The target is the lipid A acyltransferase PagP from Enterobacteriaceae: MITSCKPWQEPEHYDLYVPAITWHARFAYDKEKTDGYNERPWGAGFGVSRWDDKGNWHGLYLMAFKDSFNKWEPIGGYGWEKTWRPLADDNFHLGLGYTLGVTARDNWNYIPIPVILPLASIGYGPATFQMTYIPGTYNNGNVYFAWARFQF

The starting design is a 94-residue minibinder: GGGHSKEEEESLRKMKIATVAAFIAIIAAAFEKTMMVFSYSFELEKLFKKKDFKKLKKLLKKIQKILEKLLKKASKDNAKLISAAIKLIKEALN

Backbone model:
């Protein structure tokens, strides 16, 4: 039996991803650079997901959004979070984990680039606010990117 | 009931896919409608849990009407997304 593949063929949940914020860390940038960046990422994404026997989150996703230069950036991959439910109401949940994906950017001629990024999330029931941090150097990277995720 | 339960789960699956596709198309065509998408998302999630097919079909038809209105003013790229979402809703309602 191929149990690891079956959940993705008949997923427990279908997810909507809604990009919300791109924030370039001001402590790592000259002001004039951040004044010119797009921090309101228009876009959307689709995913499938499940909560495993330990209550941890697994997702496969495909999203496209407007990047810092207001160009479309597709990204797809796998995400995992260890999930804690600290309240008696099991709806409130916190997550920490990672994503393994592939993205492509206009300023790199849309060459596929593998990425490994951390994930953190806070949510209630079907709604989750999830974010990543893209590390970098001065004036390059050090970006927080966050989205809303709705499960059905 | 395996046969009926399996047919119900397939119908739910089609409706969930159509829901996500519709909301992607709405946000792409009219970002200001994101709050409406949030509101509908909470309502739809409740209806999916209850397997309330009558109300699910009613709400999906309402979403279809919103998409048809957006299609009239859509850009070329957004029109493709909207049309695909409408097709998926129609298939889920079939």
């Amino acid at each position: 039996m191929i149990t690891s593949c079956k959940p993705w063929q008949e997923p427990e949940h279908y997810d909507l991803y809604v990009p919300a914020i791109t924030w370039h860390a001001r402590f790592a940038y000259d002001k004039e650079k951040t004044d010119g960046y797009n921090e309101r990422p228009w876009g959307a994404g689709f995913g499938v997901s499940r909560w495993d026997d330990k209550g941890n989150w697994h997702g496969l996703y495909l999203m496209a959004f407007k990047d810092s230069f207001n160009k479309w950036e597709p990204i797809g991959g796998y995400g995992w979070e260890k999930t804690w439910r600290p309240l008696a109401d099991d709806n409130f949940h916190l997550g920490l984990g990672y994503t393994l994906g592939v993205t492509a950017r206009d300023n790199w001629n849309y060459i596929p680039i593998p990425v490994i990024l951390p994930l953190a999330s806070i949510g209630y029931g079907p709604a989750t606010f999830q974010m990543t941090y893209i590390p970098g150097t001065y004036n390059n990277g050090n970006v927080y990117f966050a989205w809303a995720r709705f499960q059905f | 009931g395996g046969g009926h339960s399996k047919e119900e789960e397939e119908s739910l699956r089609k409706m969930k896919i159509a829901t996500v596709a519709a909301f992607i198309a709405i946000i792409a065509a009219a970002f200001e409608k994101t709050m409406m998408v949030f509101s509908y998302s909470f309502e739809l999630e409740k209806l999916f849990k209850k397997k309330d097919f009558k109300k699910l079909k009613k709400l999906l038809k309402k979403i279809q009407k919103i998409l048809e209105k957006l299609l009239k003013k859509a850009s070329k790229d957004n029109a493709k997304l909207i049309s695909a979402a409408i097709k998926l809703i129609k298939e889920a309602l079939n």

PagP is a beta-barrel enzyme of the bacterial outer membrane. The site lies mostly on its strands, where Tyr14, Leu16, Val18, Ala44, Gly45, Phe46, Phe150 and Phe152 form a largely hydrophobic surface, with Trp42 and Pro126 in adjoining loops. The binder lays two helices across it. Helix 1 runs from the target's Tyr14 toward Trp42, and helix 2 covers the area around Phe150 and Pro126. All structures and binding effects here are computed, not measured.

The first design carries Ile24Trp in helix 1, and its predicted effect on binding, judged against the start, is a large reduction. The binder's Ile24 rests on Leu16, Ala44, Gly45 and Phe46 of PagP, whereas the tryptophan variant cannot be placed on the target with confidence. That leaves no new contacts to read, but a reasonable inference is that an indole is too big for a spot where the helix lies close to the strands. The starting design remains the current lead.

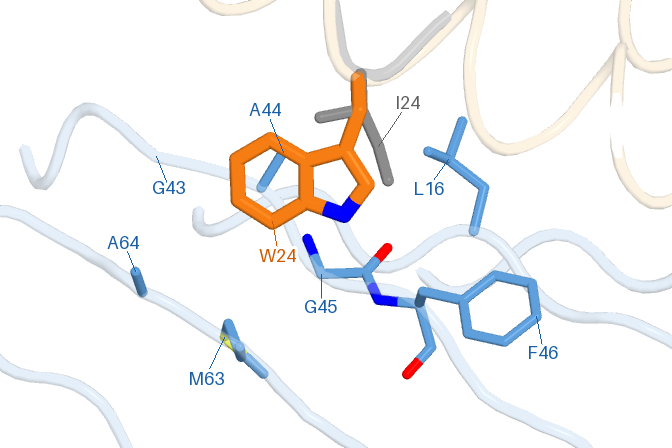
Ile24Trp is overlaid on the starting pose near PagP's Leu16, Ala44, Gly45 and Phe46, with the old side chain in gray, the new one in orange and target residues in blue. Throughout, dashed lines are the polar contacts of just the one model drawn; the text follows the consensus of the predictions, so the two can differ.

Against PagP, the Phe23Gln variant is predicted to perform far worse than the current lead. Phe23, also in helix 1, lies against the target's Leu16 and Phe152, and with glutamine there the complex has no reliable modelled arrangement. The likely trouble is that a polar amide replaces a broad nonpolar ring, next to side chains that offer it no ordinary hydrogen bonds. Phe23 stays.

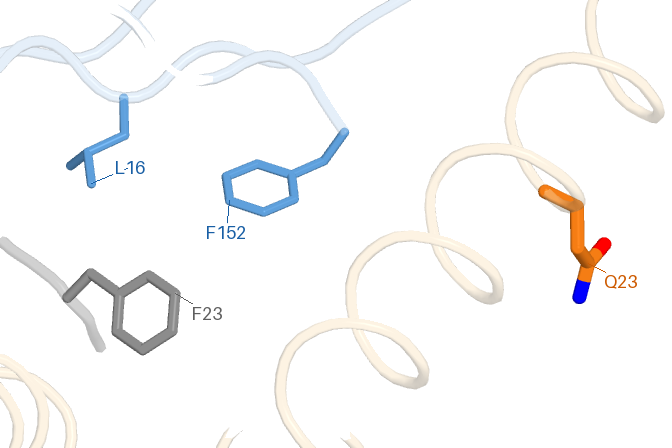
Phe23Gln is overlaid on the starting pose, beside the target's Leu16 and Phe152.

For Glu45His, in helix 2, the prediction is favorable. Both glutamate and histidine touch the target's Pro126, so the contacts alone don't explain the gain. Possibly a mostly neutral ring sits better on proline than a carboxylate, which is costly to take out of water. This design becomes the current lead, and His45 carries forward.

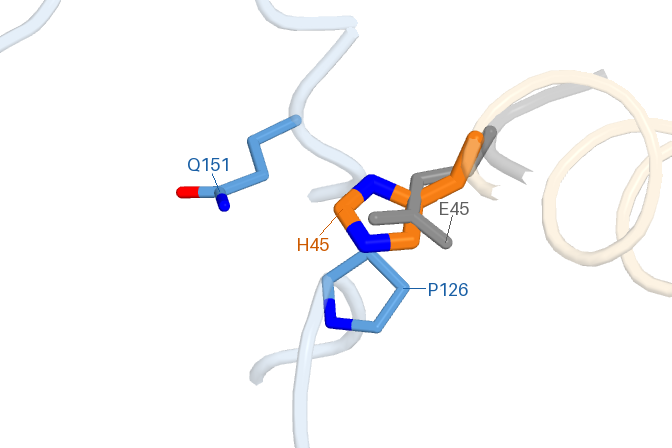
Glu45His is shown with Pro126 and Gln151 of PagP.

Incorporating Phe38Gln is expected to reduce affinity sharply. In the current lead, Phe38 reaches from helix 2 to PagP's Val18, Ala148 and Phe150, all of them nonpolar. The glutamine variant yields no trustworthy binding mode. As at binder position 23, putting an amide in greasy surroundings is a plausible cause, though this swap alone cannot separate the added polarity from the loss of the ring. It is dropped.

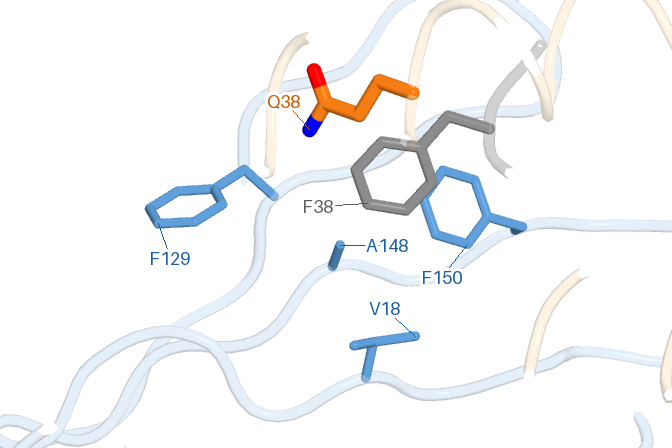
Phe38Gln appears among the target's Val18, Phe129, Ala148 and Phe150.

The computed effect of Ile24Val, judged against the current lead, is an improvement in binding. Isoleucine contacts the target's Leu16, Ala44 and Phe46 in that lead, and valine keeps only Ala44, while the binder's Val20 regains a contact with PagP's Tyr14. Taken with the tryptophan result, this suggests that space at position 24 is tight and that a smaller side chain lets the helix settle better. A residue can touch less of the target and still suit the design as a whole. Val24 joins His45 in the current lead.

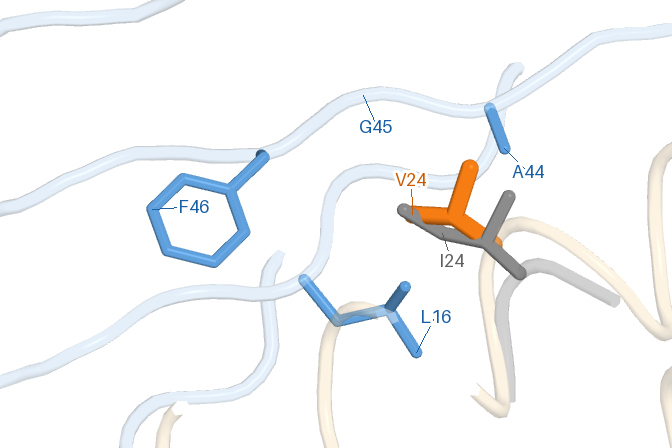
Ile24Val is drawn against Leu16, Ala44, Gly45 and Phe46 of the target.

The Ser41Met design performs much worse than the current lead in the predictions. Ser41, in helix 2, sits against PagP's Phe150 and Phe152. Methionine keeps both and extends to the target's Leu16, but the binder's Phe38 loses touch with the target's Ala148. More hydrophobic contact looks attractive on paper, yet the longer side chain may act as a wedge that disturbs the packing around it. Serine is retained.

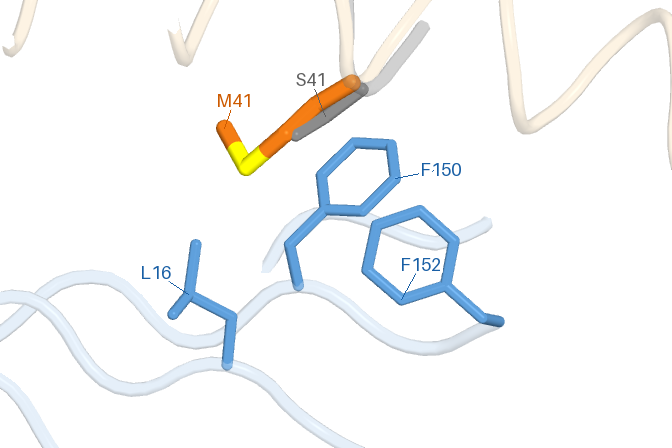
Ser41Met is shown with PagP's Leu16, Phe150 and Phe152.

Ala28Met, in helix 1, comes out as favorable for modelled binding. Alanine only grazes the target's Trp42, whereas methionine lies across Gly43 and Ala44 and reaches Trp72. The binder's Val24 also picks up the target's Gly45. Glycine and alanine leave room above a strand, and a flexible nonpolar chain probably fills space that was going unused. The current lead now carries Val24, Met28 and His45.

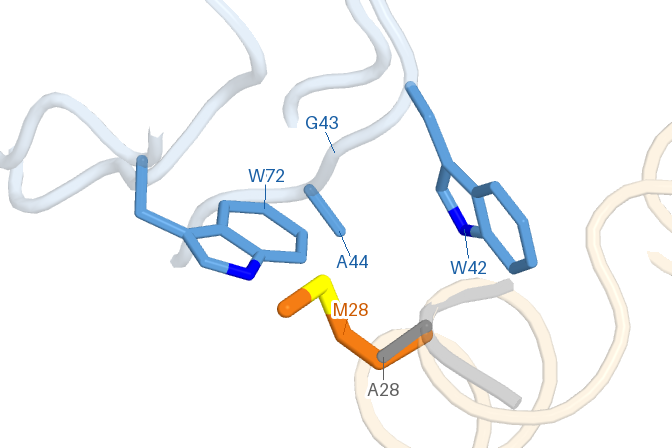
Ala28Met is pictured with the target's Trp42, Gly43, Ala44 and Trp72.

Incorporating Ile17Val is predicted to leave affinity about where it is. This helix 1 position leans on PagP's Tyr14 with either side chain, so the extra carbon of isoleucine seems to add little. The current lead keeps Ile17.

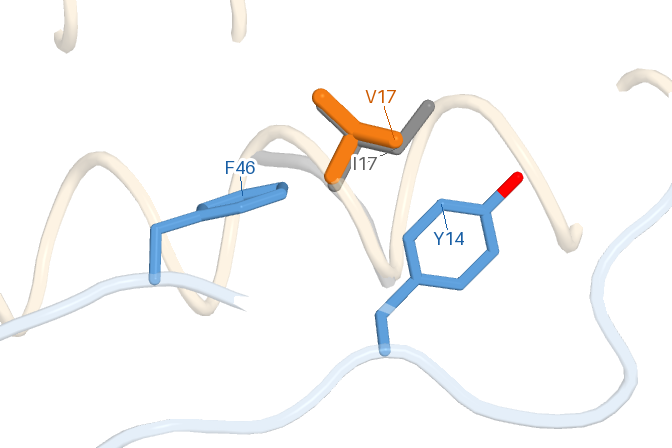
Ile17Val is shown beside Tyr14 and Phe46 of PagP.

The predicted effect of Ile17Lys, at the same position, is neutral. Lysine holds on to the target's Tyr14 and adds Phe46. Elsewhere, the binder's Arg13 now meets PagP's Glu10, and its Val24 meets PagP's Phe46, with no clear net benefit. Lysine can lay its hydrocarbon stem on a ring while leaving its charge exposed, which may be why it serves as well as isoleucine or valine here. The swap is not carried forward.

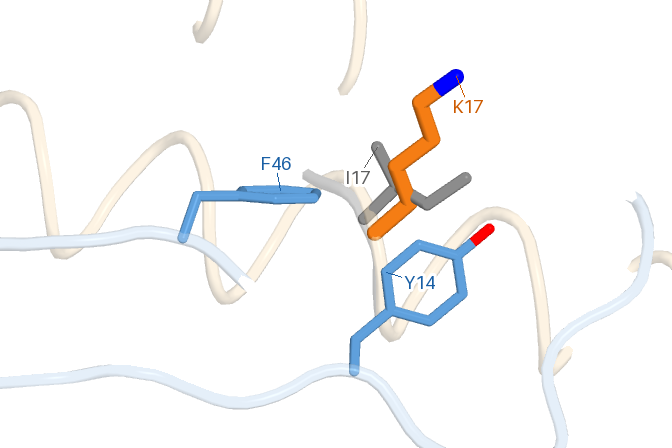
Ile17Lys is drawn with the target's Tyr14 and Phe46.

Against PagP, the Ile27Val variant is computed to perform on par with the current lead. Ile27, in helix 1, contacts the target's Leu16, Val18 and Ala44, and its backbone forms a hydrogen bond with Trp42. Valine gives up Leu16 but preserves the rest, while the binder's Val24 slips off the target's Gly45. Apparently the remaining packing and the hydrogen bond are enough. Ile27 stays in place.

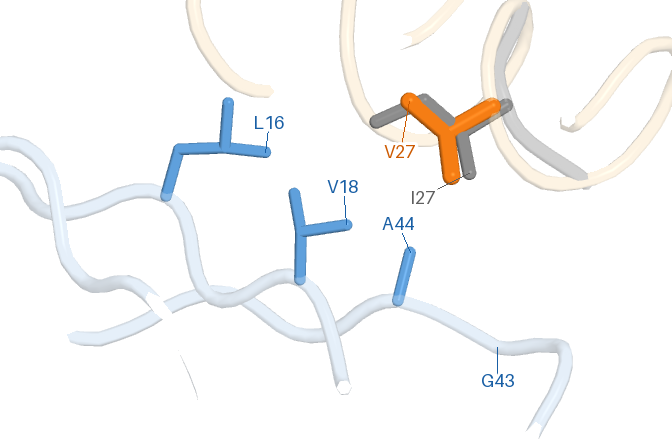
Ile27Val appears with PagP's Leu16, Val18, Gly43 and Ala44.

For Phe42Leu, in helix 2, the prediction is no real effect. Phenylalanine covers the target's Ala127 and Phe150, and leucine reaches only Phe150. This suggests that an aliphatic side chain can stand in for the ring and that the Ala127 contact is dispensable. The current lead is unchanged.

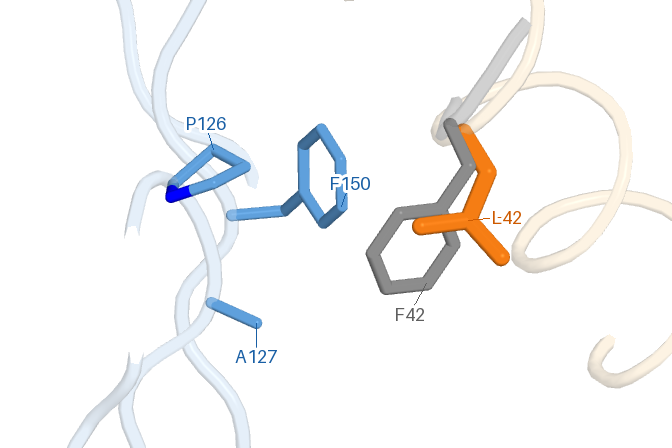
Phe42Leu is shown near Pro126, Ala127 and Phe150 of the target.

Incorporating Ile27Trp is expected to cut affinity substantially. Tryptophan keeps the target's Val18, trades Leu16 and Ala44 for packing against Trp42, and makes a hydrogen bond to the backbone of Gly43 in place of the earlier one to Trp42.

The changes spread to other binder residues. Val24 loses PagP's Gly45, Phe38 shifts from PagP's Val18 and Ala148 to Phe150, and Met28 and Phe42 gain the target's Trp42 and Pro126, respectively. Since valine is tolerated at position 27, the likely problem is bulk, which rearranges the packing of both helices at a cost the new contacts don't repay. The swap is discarded.

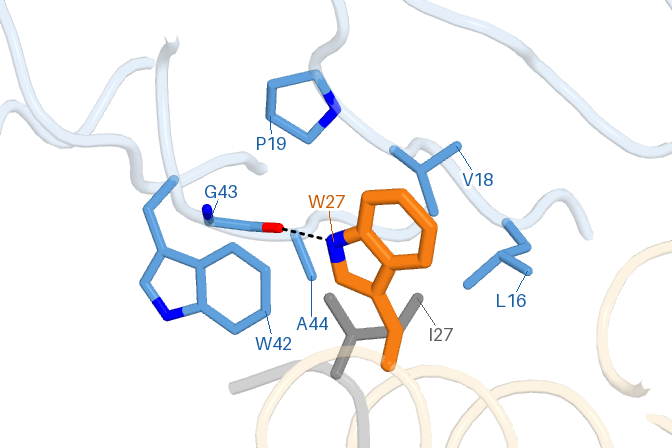
Ile27Trp is drawn among the target's Leu16, Val18, Trp42, Gly43 and Ala44.

The modelled effect of Phe38Leu on binding, compared with the current lead, is neutral. Phenylalanine rests on PagP's Val18 and Ala148, while leucine just brushes Val18. Losing most of that contact seems to cost little, so the glutamine result at this position probably reflects polarity more than a need for an aromatic ring. Phe38 is kept.

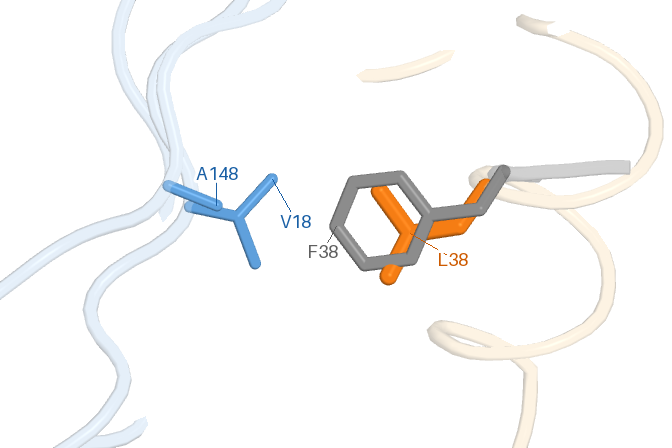
Phe38Leu is pictured with Val18 and Ala148 of PagP.

The Ser41Ala design is predicted to perform about as well as the current lead. Alanine touches the target's Phe150 and Phe152 just as serine does, so the hydroxyl appears unnecessary. Set beside the methionine result, this points to small size as what matters at binder position 41. The lead retains serine.

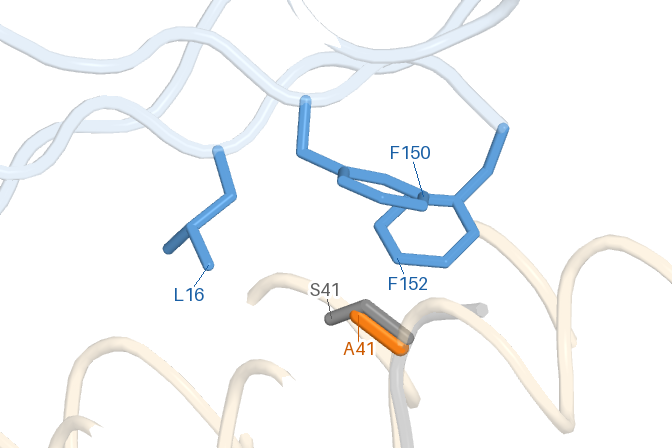
Ser41Ala is shown against the target's Leu16, Phe150 and Phe152.

Phe31Tyr, in a binder loop, has no appreciable effect on computed binding. Either ring lies against PagP's Trp42, and the added hydroxyl brings no new contact with the target. The shared aromatic ring presumably does the same job in both designs, and Phe31 remains.

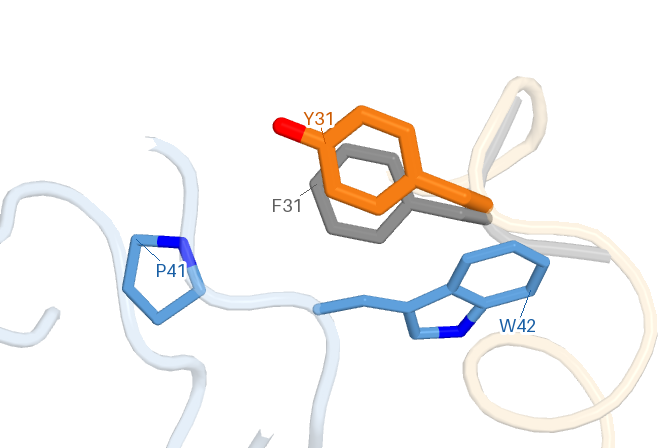
Phe31Tyr appears beside PagP's Pro41 and Trp42.

Incorporating Val20Ile is not expected to alter affinity much. From helix 1, both side chains contact the target's Tyr14, Asp15, Leu16, Phe46 and Phe152, although with isoleucine the binder's Val24 loses the target's Gly45. There seems to be room for an extra carbon here but no net reward for it, and the swap is not adopted.

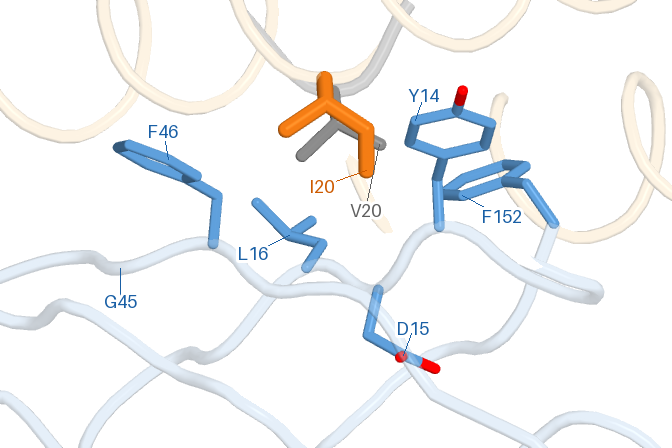
Val20Ile is drawn with Tyr14, Asp15, Leu16, Phe46 and Phe152 of the target.

The best design overall combines Ile24Val, Ala28Met and Glu45His. It is predicted to bind far better than the start, and its interface is modelled with confidence. Its sequence is: GGGHSKEEEESLRKMKIATVAAFVAIIMAAFEKTMMVFSYSFELHKLFKKKDFKKLKKLLKKIQKILEKLLKKASKDNAKLISAAIKLIKEALN

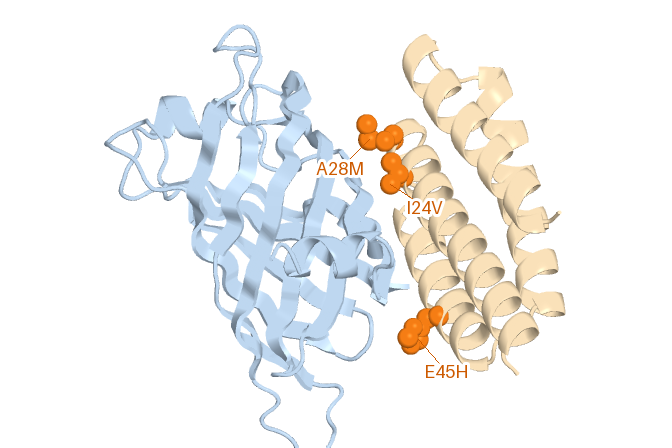
The whole final complex is shown with PagP in pale blue, the binder in pale orange and the side chains that differ from the start as orange spheres.

For this face of PagP, the predictions favor a mostly nonpolar binder surface with side chains sized to the room available. On helix 1, that means valine or isoleucine at 20 and 27, phenylalanine at 23 over the target's Leu16 and Phe152, a compact valine at 24, and methionine at 28 reaching toward the target's Trp72. On helix 2, they favor phenylalanine or leucine at 38 and 42, serine or alanine at 41, and histidine over glutamate at 45, beside the target's Pro126. Binder position 17 accepts isoleucine, valine or lysine, and 31 takes phenylalanine or tyrosine, though these neutral alternatives are only modelled one at a time.

The things to avoid, going by the same predictions, are glutamine in place of the hydrophobic residues at binder positions 23 and 38, and extra bulk where the fit already appears close: tryptophan at 24 or 27, or methionine at 41. A longer side chain looks most useful where the existing one falls short of the target, as alanine does at 28.